Client: The target is a transmembrane protein from Dyella, and the sequence may cover only one domain of it. I have its sequence and that of a 79-residue minibinder. How does the starting design sit?

Target: MNMTTRKPIPRWQLWLMGSMTAVAVLYYGYQALAYGYNSLFSHDGPSHLISIGVARFDSCKYQGSFVGGSGFDCTIKNFSSDEPRAVGQTSCGGFDGNDRLIHSVDQVLDLHRAVMQPNEERVIRVYAPESSTTLVCSENGDIGSPKQLARMMGDLQKSKLVSKVDI

Starting binder: EVSYDMKVKGKNARILGANAIPKDGNIYEPKLVETEDGKLYAIILRAEREEDGYEIKEAWLYEVESKEEAEKIVREVIQ

Predicted structure:
Amino acid sequence: MNMTTRKPIPRWQLWLMGSMTAVAVLYYGYQALAYGYNSLFSHDGPSHLISIGVARFDSCKYQGSFVGGSGFDCTIKNFSSDEPRAVGQTSCGGFDGNDRLIHSVDQVLDLHRAVMQPNEERVIRVYAPESSTTLVCSENGDIGSPKQLARMMGDLQKSKLVSKVDI
Amino acid sequence: EVSYDMKVKGKNARILGANAIPKDGNIYEPKLVETEDGKLYAIILRAEREEDGYEIKEAWLYEVESKEEAEKIVREVIQ
């Protein structure tokens, strides 16, 4: 009668197989999470918004694309604690990855003749070209490019006159 | 539960996409909407700059079968 004894698997081979399996699970888990995140949260249009002014945008929610543009519901806030702000000249411009202005909307229609009280917030619709990567918005309607703003970013941040929004 | 943004032909509707397109002194606001019964519409607003802002001057409404059909109609109207 021929009985075959089973040789135990060496502990280093068990460690190796377990470690490689764990790495594979983590790697493919990260790939699946990244894929699912990009599928659920990707949109056409800009991924960044830079807003300049005492009254400025501090958040945006994507609302869909149509005819080469993307719409966002954005919160604009008057960051002054004591002064009303006339926001009717607020303008936004969409820039591509090469610092080129694609086009601007000289005003946001929902802000026509609006005056925002201290600390007031409003949700308004903002539009951007689908080919833009950065949206730049300005309370006084003076739209600077992302590169120009990068040179002034330190001063704008010290003066509390800029918000940077990921979208 | 679905949140609705507006009404179209007396039915609740949500906006699937929108834009603002400046052209020849006008601002066009095309919208793609879906009513609660699943029908699609293209809505186009045309505004003109007045002394104190923009005023809506014209509006178009089209029932469409797809986003692509809606985009074609918008480009033809704005042209």

Consultant: Its strands 2 and 3 and helix 1 cover a patch centred on the target's F66 and V67. From helix 1, the binder's V74 packs on both, A70 packs on F66, and the side chain of E71 hydrogen-bonds to the backbone of V67. On strand 2, N19 reaches the backbone of the same two target residues, while A18 and A20 pack on the target's Y127. On strand 3, P30 and L32 press on F66, and E29 hydrogen-bonds to Y127. Off to one side, loop residue D52 forms a salt bridge with the target's R113.

Client: Is any of this measured?

Consultant: No. The structures are computed, and so is every verdict on binding, which rests on how a structure prediction model rates the interface.

Client: Start with L32F. The binder's L32 is on strand 3, packing on the target's F66. What does a larger, aromatic side chain do there?

Consultant: The modelled interface deteriorates sharply, so the starting design stays the incumbent. The model can't place F32 reliably, so its contacts are unknown. Phenylalanine is bulkier than leucine, and crowding beside F66 is a possible reason.

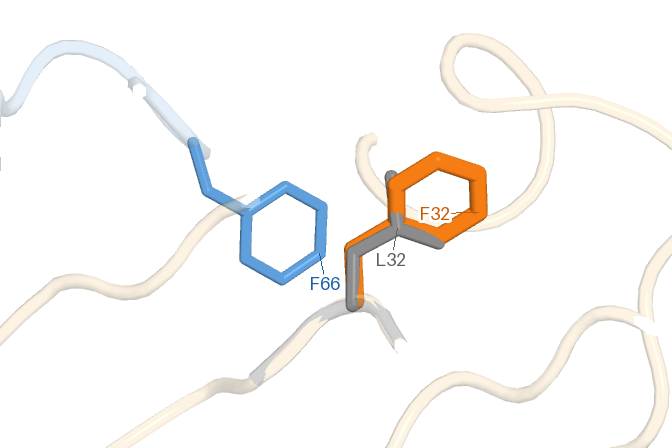
Close-up of L32F beside the target's F66, with the old side chain in gray, the new one in orange and the target in blue; the mutant is laid onto the earlier pose. Throughout, dashed lines are the polar contacts of just the one model drawn; some don't hold up in repeat predictions, and the text doesn't count them.

Client: Next is A18S on strand 2, where A18 packs on the target's Y127. What does a small polar side chain change?

Consultant: The modelled interface improves, and this mutant becomes the incumbent. S18 still packs on Y127 and now hydrogen-bonds with the target's Q63 and R125. Serine's hydroxyl probably explains the gain, since alanine has no polar group to offer. I15 also packs on Q63 in the new pose.

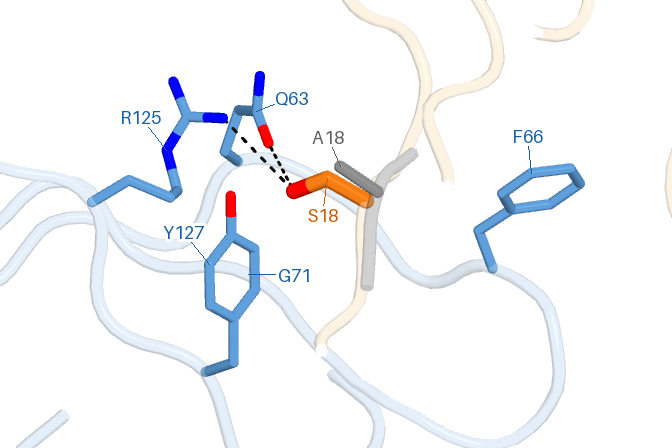
Close-up of A18S with the target's Q63, F66, G71, R125 and Y127.

Client: Now a triple mutant on strand 3, I27L/P30A/L32F. In the incumbent, I27 packs on the target's V105, while P30 and L32 pack on F66.

Consultant: With all three mutations in place the modelled interface improves, so the triple mutant is carried forward. L27 packs on V105 and also L109, and both A30 and F32 pack on F66. On helix 1, E71 gains contacts with V67, including a hydrogen bond to its backbone. F32 is now tolerated, perhaps because A30 is smaller than proline and leaves more room, but the three mutations aren't separated.

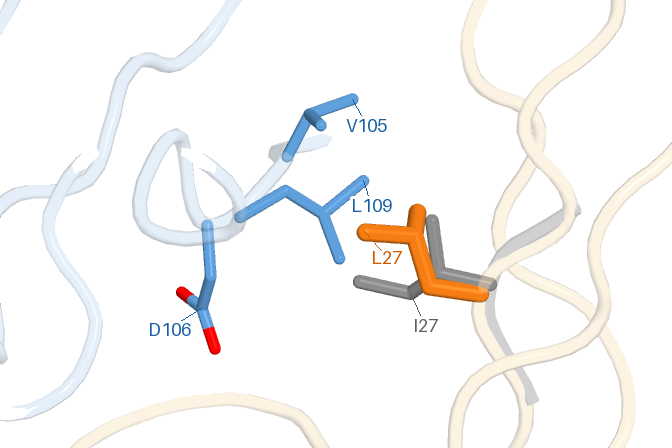
Close-up of I27L with the target's V105, D106 and L109.

Client: What about S18A/N26Y/A30V/R49K? S18 hydrogen-bonds with the target's Q63 and R125, N26 has no steady target contact, A30 packs on F66, and R49 on strand 4 forms a salt bridge with D106.

Consultant: The modelled interface deteriorates, and the incumbent stands. A18 keeps the packing on Y127 but not the hydrogen bonds with Q63 and R125. V30 still packs on F66, K49 keeps the salt bridge, and Y26 finds no steady contact. Losing the serine hydroxyl is a likely contributor, though the other mutations may matter too.

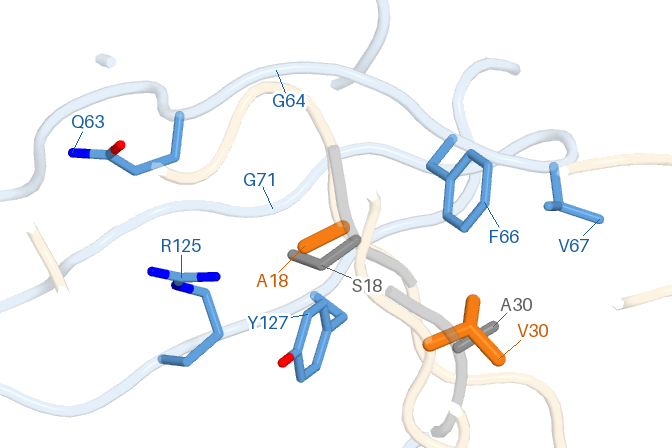
Close-up of S18A and A30V with the target's Q63, G64, F66, V67, G71, R125 and Y127.

Client: L16I looks subtle. L16, on strand 2, only grazes the target's Q63, G64 and S65. Does the leucine's shape matter?

Consultant: In the model it does: the interface deteriorates sharply, and the incumbent is unchanged. I16 has no dependable placement. Such light contacts don't explain so large an effect.

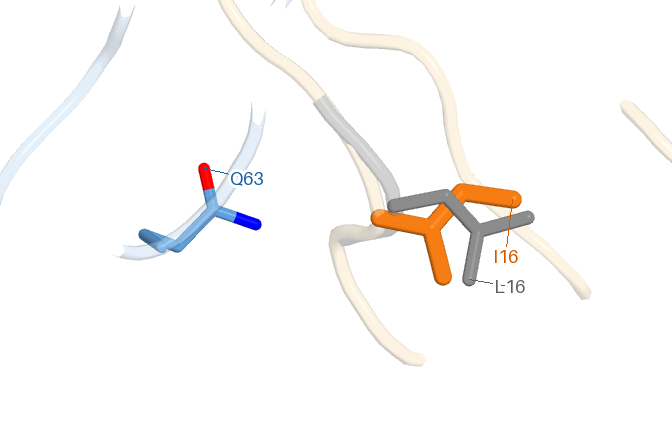
Close-up of L16I near the target's Q63, with the mutant laid onto the earlier pose.

Client: Then G53N/E71H/V74P/R75K. G53 sits in a loop lightly touching the target's G88, V108 and H112. On helix 1, E71 and V74 pack on F66 and V67, E71 also hydrogen-bonds to the backbone of V67, and R75 packs on V67.

Consultant: This mutant is set aside, because the modelled interface deteriorates sharply. None of the four new residues can be placed with confidence. Proline tends to disrupt helices, so V74P is a plausible culprit, but the result belongs to the whole set.

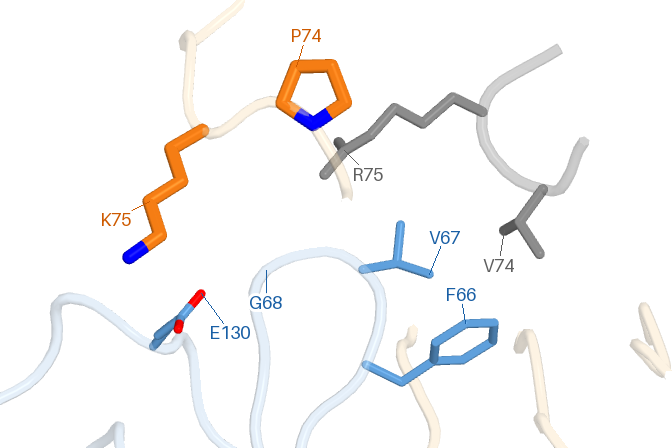
Close-up of V74P and R75K with the target's F66, V67, G68 and E130, the mutant laid onto the earlier pose.

Client: D52Y alters the loop. D52 packs on the target's R113 and forms a salt bridge with it. What if the charge goes?

Consultant: The modelled interface holds level, so the incumbent stays. Y52 makes only slight contact with H112 and R113. The salt bridge disappears at no clear predicted cost, which suggests that it contributes little.

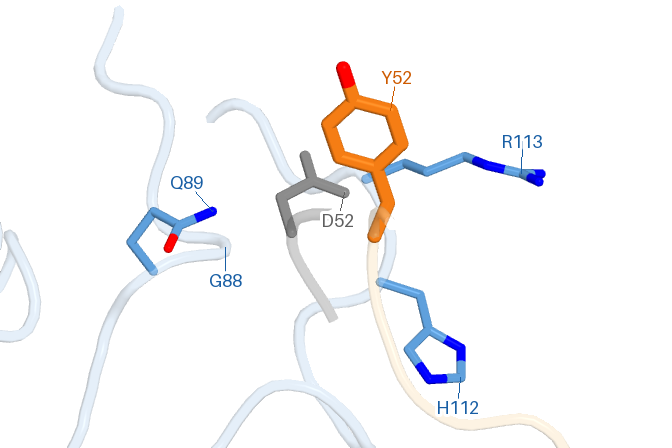
Close-up of D52Y with the target's G88, Q89, H112 and R113.

Client: Back to strand 3 with F32R. F32 packs on the target's F66, and arginine would put a positive charge there.

Consultant: The modelled interface deteriorates sharply, and F32 remains in the incumbent. R32 has no trustworthy position. A charged side chain is probably a poor replacement for an aromatic one against a greasy residue such as F66.

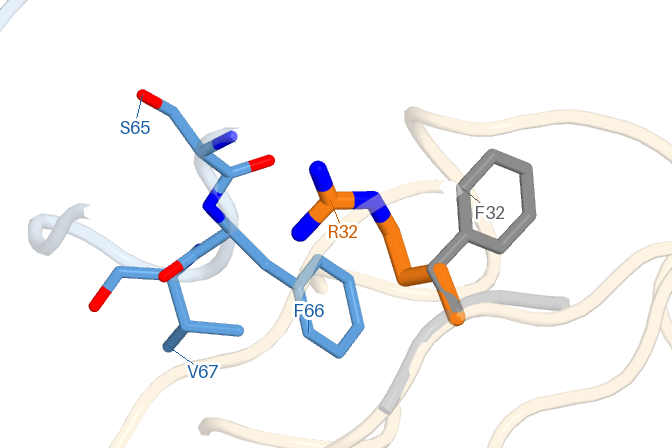
Close-up of F32R near the target's S65, F66 and V67, with the mutant laid onto the earlier pose.

Client: How does L16R/S18P/P22E/E29Y do? L16 brushes Q63, G64 and S65. S18 hydrogen-bonds with Q63 and R125 and packs on Y127. P22 packs on the target's H103, and E29 packs on L109 and Y127 while hydrogen-bonding to Y127.

Consultant: Together they make the modelled interface deteriorate sharply, so none is kept. The new residues' contacts can't be read. Proline has no hydroxyl to replace serine's, which may be part of the loss, but four simultaneous mutations can't be untangled.

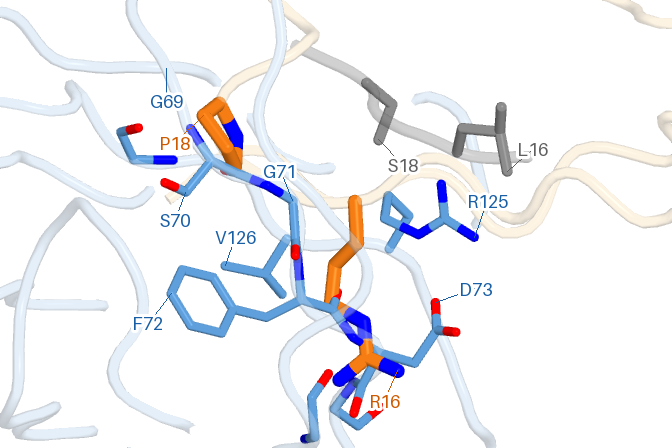
Close-up of L16R and S18P with the target's K61, G69, S70, G71, F72, D73, C74, R125, V126 and A128, the mutant laid onto the earlier pose.

Client: D52M tries the loop again, replacing the aspartate that pairs with the target's R113 by an uncharged, flexible side chain.

Consultant: There is no real change in the modelled interface, and the incumbent stays. M52 lightly touches G88, H112 and R113, and S18 gains a backbone hydrogen bond with G71. As with tyrosine, losing the charge pair seems to matter little.

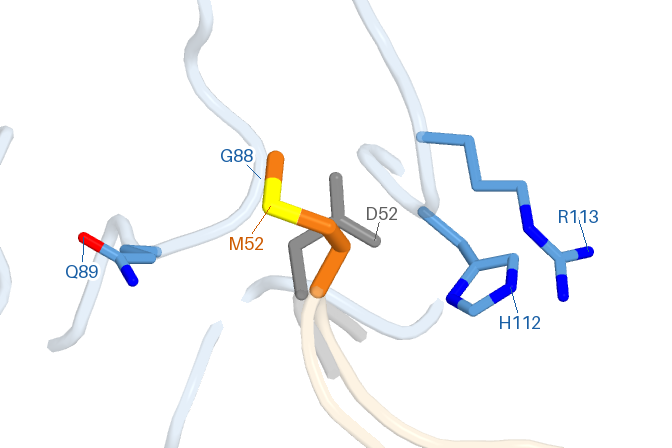
Close-up of D52M with the target's G88, Q89, H112 and R113.

Client: And F32Y? It keeps the ring that packs on the target's F66 but adds a hydroxyl.

Consultant: The modelled interface comes out about even, so F32 is retained. Y32 still packs on F66, and E50 picks up packing on H112. Keeping the aromatic ring probably preserves what matters here.

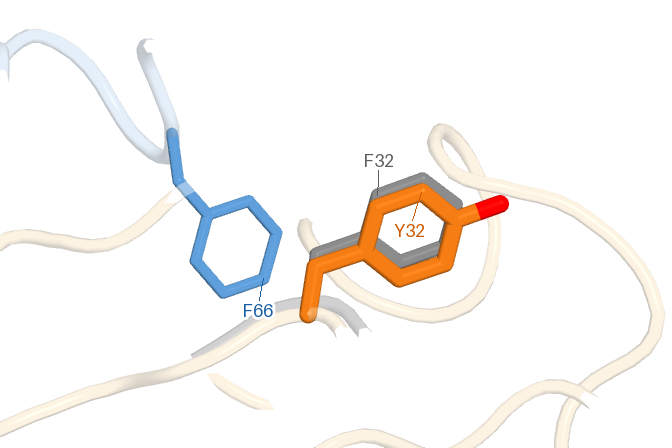
Close-up of F32Y against the target's F66.

Client: Consider G17A/L27F/F32W/A70V. G17 lightly touches the target's G64, S65 and F66, L27 packs on V105 and L109, and both F32 and A70 pack on F66.

Consultant: The modelled interface deteriorates sharply, leaving the incumbent in place. The model settles on no clear position for the new side chains. All four are larger than those they replace, so overcrowding is a reasonable guess, without singling one out.

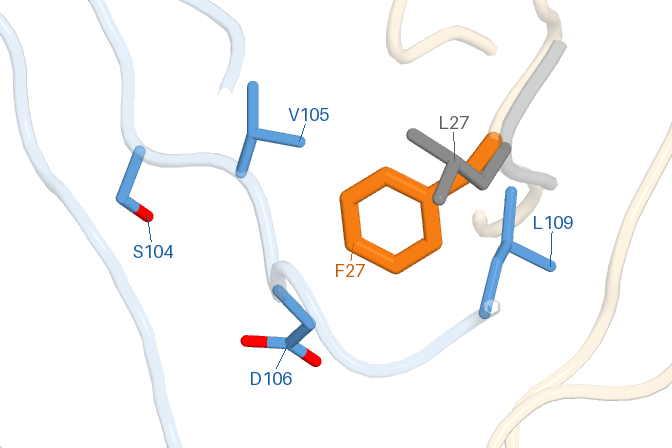
Close-up of L27F with the target's S104, V105, D106 and L109, the mutant laid onto the earlier pose.

Client: L16W puts a large aromatic ring where L16 just grazes Q63, G64 and S65. Is there space?

Consultant: Apparently not: the modelled interface deteriorates sharply, and L16 stays. W16 can't be positioned reliably. Its bulk may be the problem, though size alone wouldn't explain the result with isoleucine.

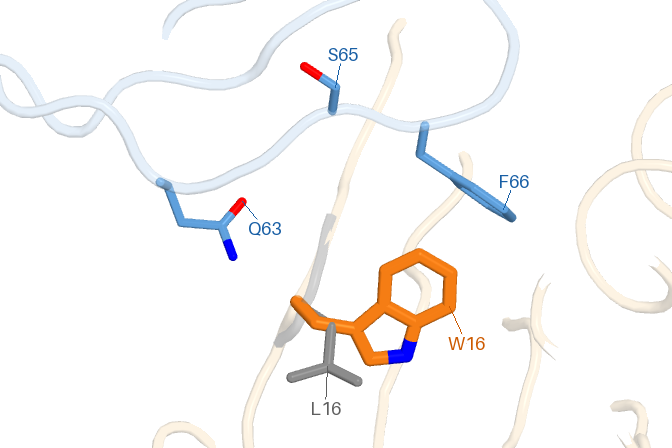
Close-up of L16W near the target's Q63, S65 and F66, with the mutant laid onto the earlier pose.

Client: Now A47L/R49K/D52Y/V74A. A47 barely reaches the target's L109, R49 forms a salt bridge with D106, D52 pairs with R113, and V74 packs on F66 and V67.

Consultant: The modelled interface improves, and all four mutations enter the incumbent. K49 keeps the salt bridge and A74 still packs on F66 and V67, while L47 and Y52 have no steady target contact. K67 gains a hydrogen bond with S65, but I21 no longer packs on V67. The contacts don't show which mutation drives the gain; D52Y alone was neutral in the previous background.

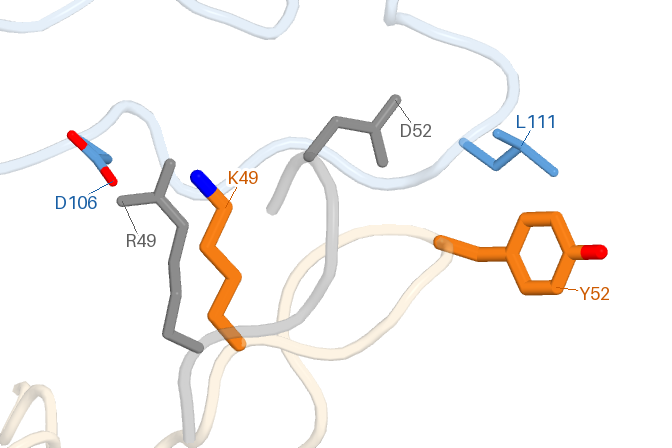
Close-up of R49K and D52Y with the target's D106 and L111, the old binder laid onto the new pose.

Client: What of I15A/L16N/P22W/Y52D? I15 packs on Q63, L16 grazes Q63, G64 and S65, P22 packs on H103, and Y52 has no steady contact.

Consultant: The modelled interface deteriorates sharply, so the incumbent is untouched. No reliable contacts emerge for the replacements. I15A and L16N both remove greasy bulk from strand 2, which may hurt, but the mutations aren't tested apart.

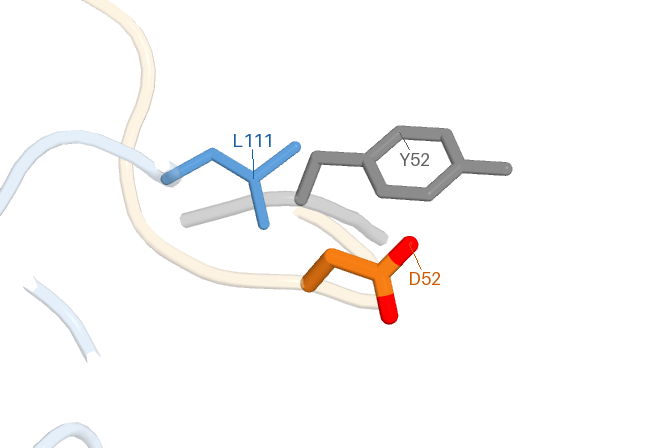
Close-up of Y52D near the target's L111, with the mutant laid onto the earlier pose.

Client: Next, F32E/E71T/A74G. F32 and A74 pack on F66, with A74 also touching V67, and E71 packs on F66 and hydrogen-bonds to the backbone of V67.

Consultant: Again the modelled interface deteriorates sharply, and the incumbent holds. The new residues lack a dependable pose. F32E puts a charge against F66, a likely source of trouble, though the helix mutations may share the blame.

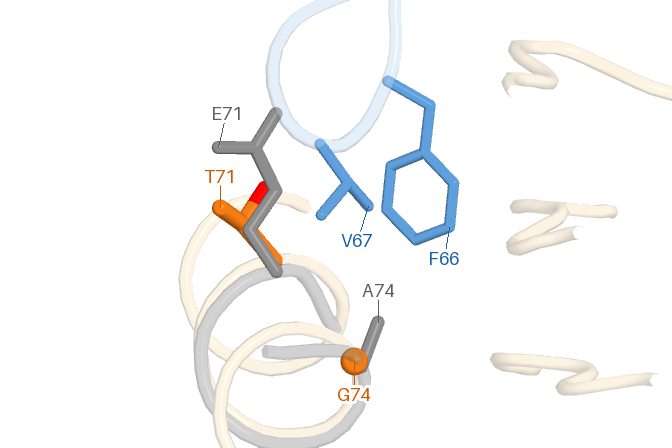
Close-up of E71T and A74G with the target's F66 and V67, the mutant laid onto the earlier pose.

Client: And L27R, where L27 packs on the target's V105?

Consultant: The modelled interface deteriorates sharply, so L27 stays. R27 hydrogen-bonds to the backbone of D106 but no longer packs on V105. Elsewhere, E29 loses its hydrogen bond to Y127, and K67 its bond with S65. One new polar contact probably doesn't repay the lost greasy packing.

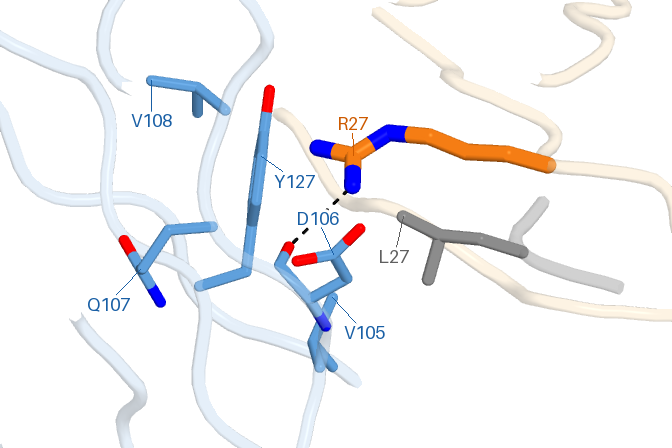
Close-up of L27R with the target's V105, D106, Q107, V108 and Y127.

Client: Which design comes out best overall?

Consultant: The incumbent set by A47L/R49K/D52Y/V74A, which also carries A18S and I27L/P30A/L32F. Its modelled interface is far better than the starting design's. Whether it really binds is unknown.

Final binder: EVSYDMKVKGKNARILGSNAIPKDGNLYEAKFVETEDGKLYAIILRLEKEEYGYEIKEAWLYEVESKEEAEKIAREVIQ

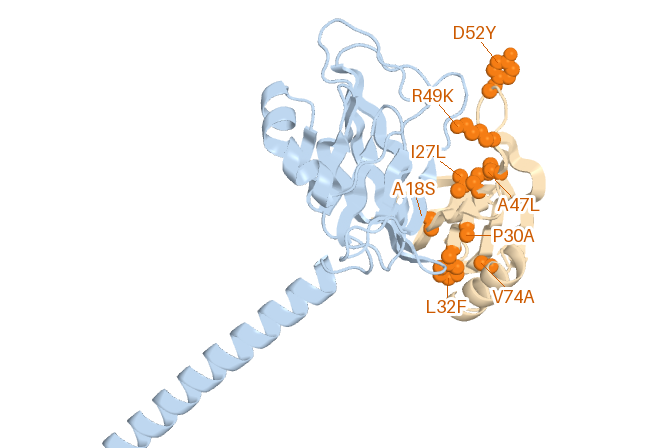
The whole final complex, with the target in pale blue, the binder in pale orange and the side chains that differ from the start as orange spheres.

Client: So what does this target want from a binder?

Consultant: The predictions favor greasy packing around the target's F66 and V67, framed by a few well-placed polar contacts. Position 32 needs an aromatic ring of modest size: phenylalanine and tyrosine score alike, arginine fails, and glutamate and tryptophan fail only in company. Phenylalanine itself fails in the starting background, so its neighbours matter. Position 27 favors leucine against V105, not arginine. Position 18 favors a small polar residue, with serine beating alanine in the one clean comparison.

On helix 1, small A70 and A74 pack on F66, and E71 holds the backbone of V67; mutants altering these residues fare badly, except V74A within a winning set. Position 49 wants a positive charge facing D106, and either arginine or lysine keeps that salt bridge. Leucine is best left at position 16, for reasons the contacts don't reveal. Position 52 is forgiving: its salt bridge with R113 looks dispensable. Avoid charge against F66 or V105, and be wary of proline in strand 2 or helix 1, where it appears only in failing combinations.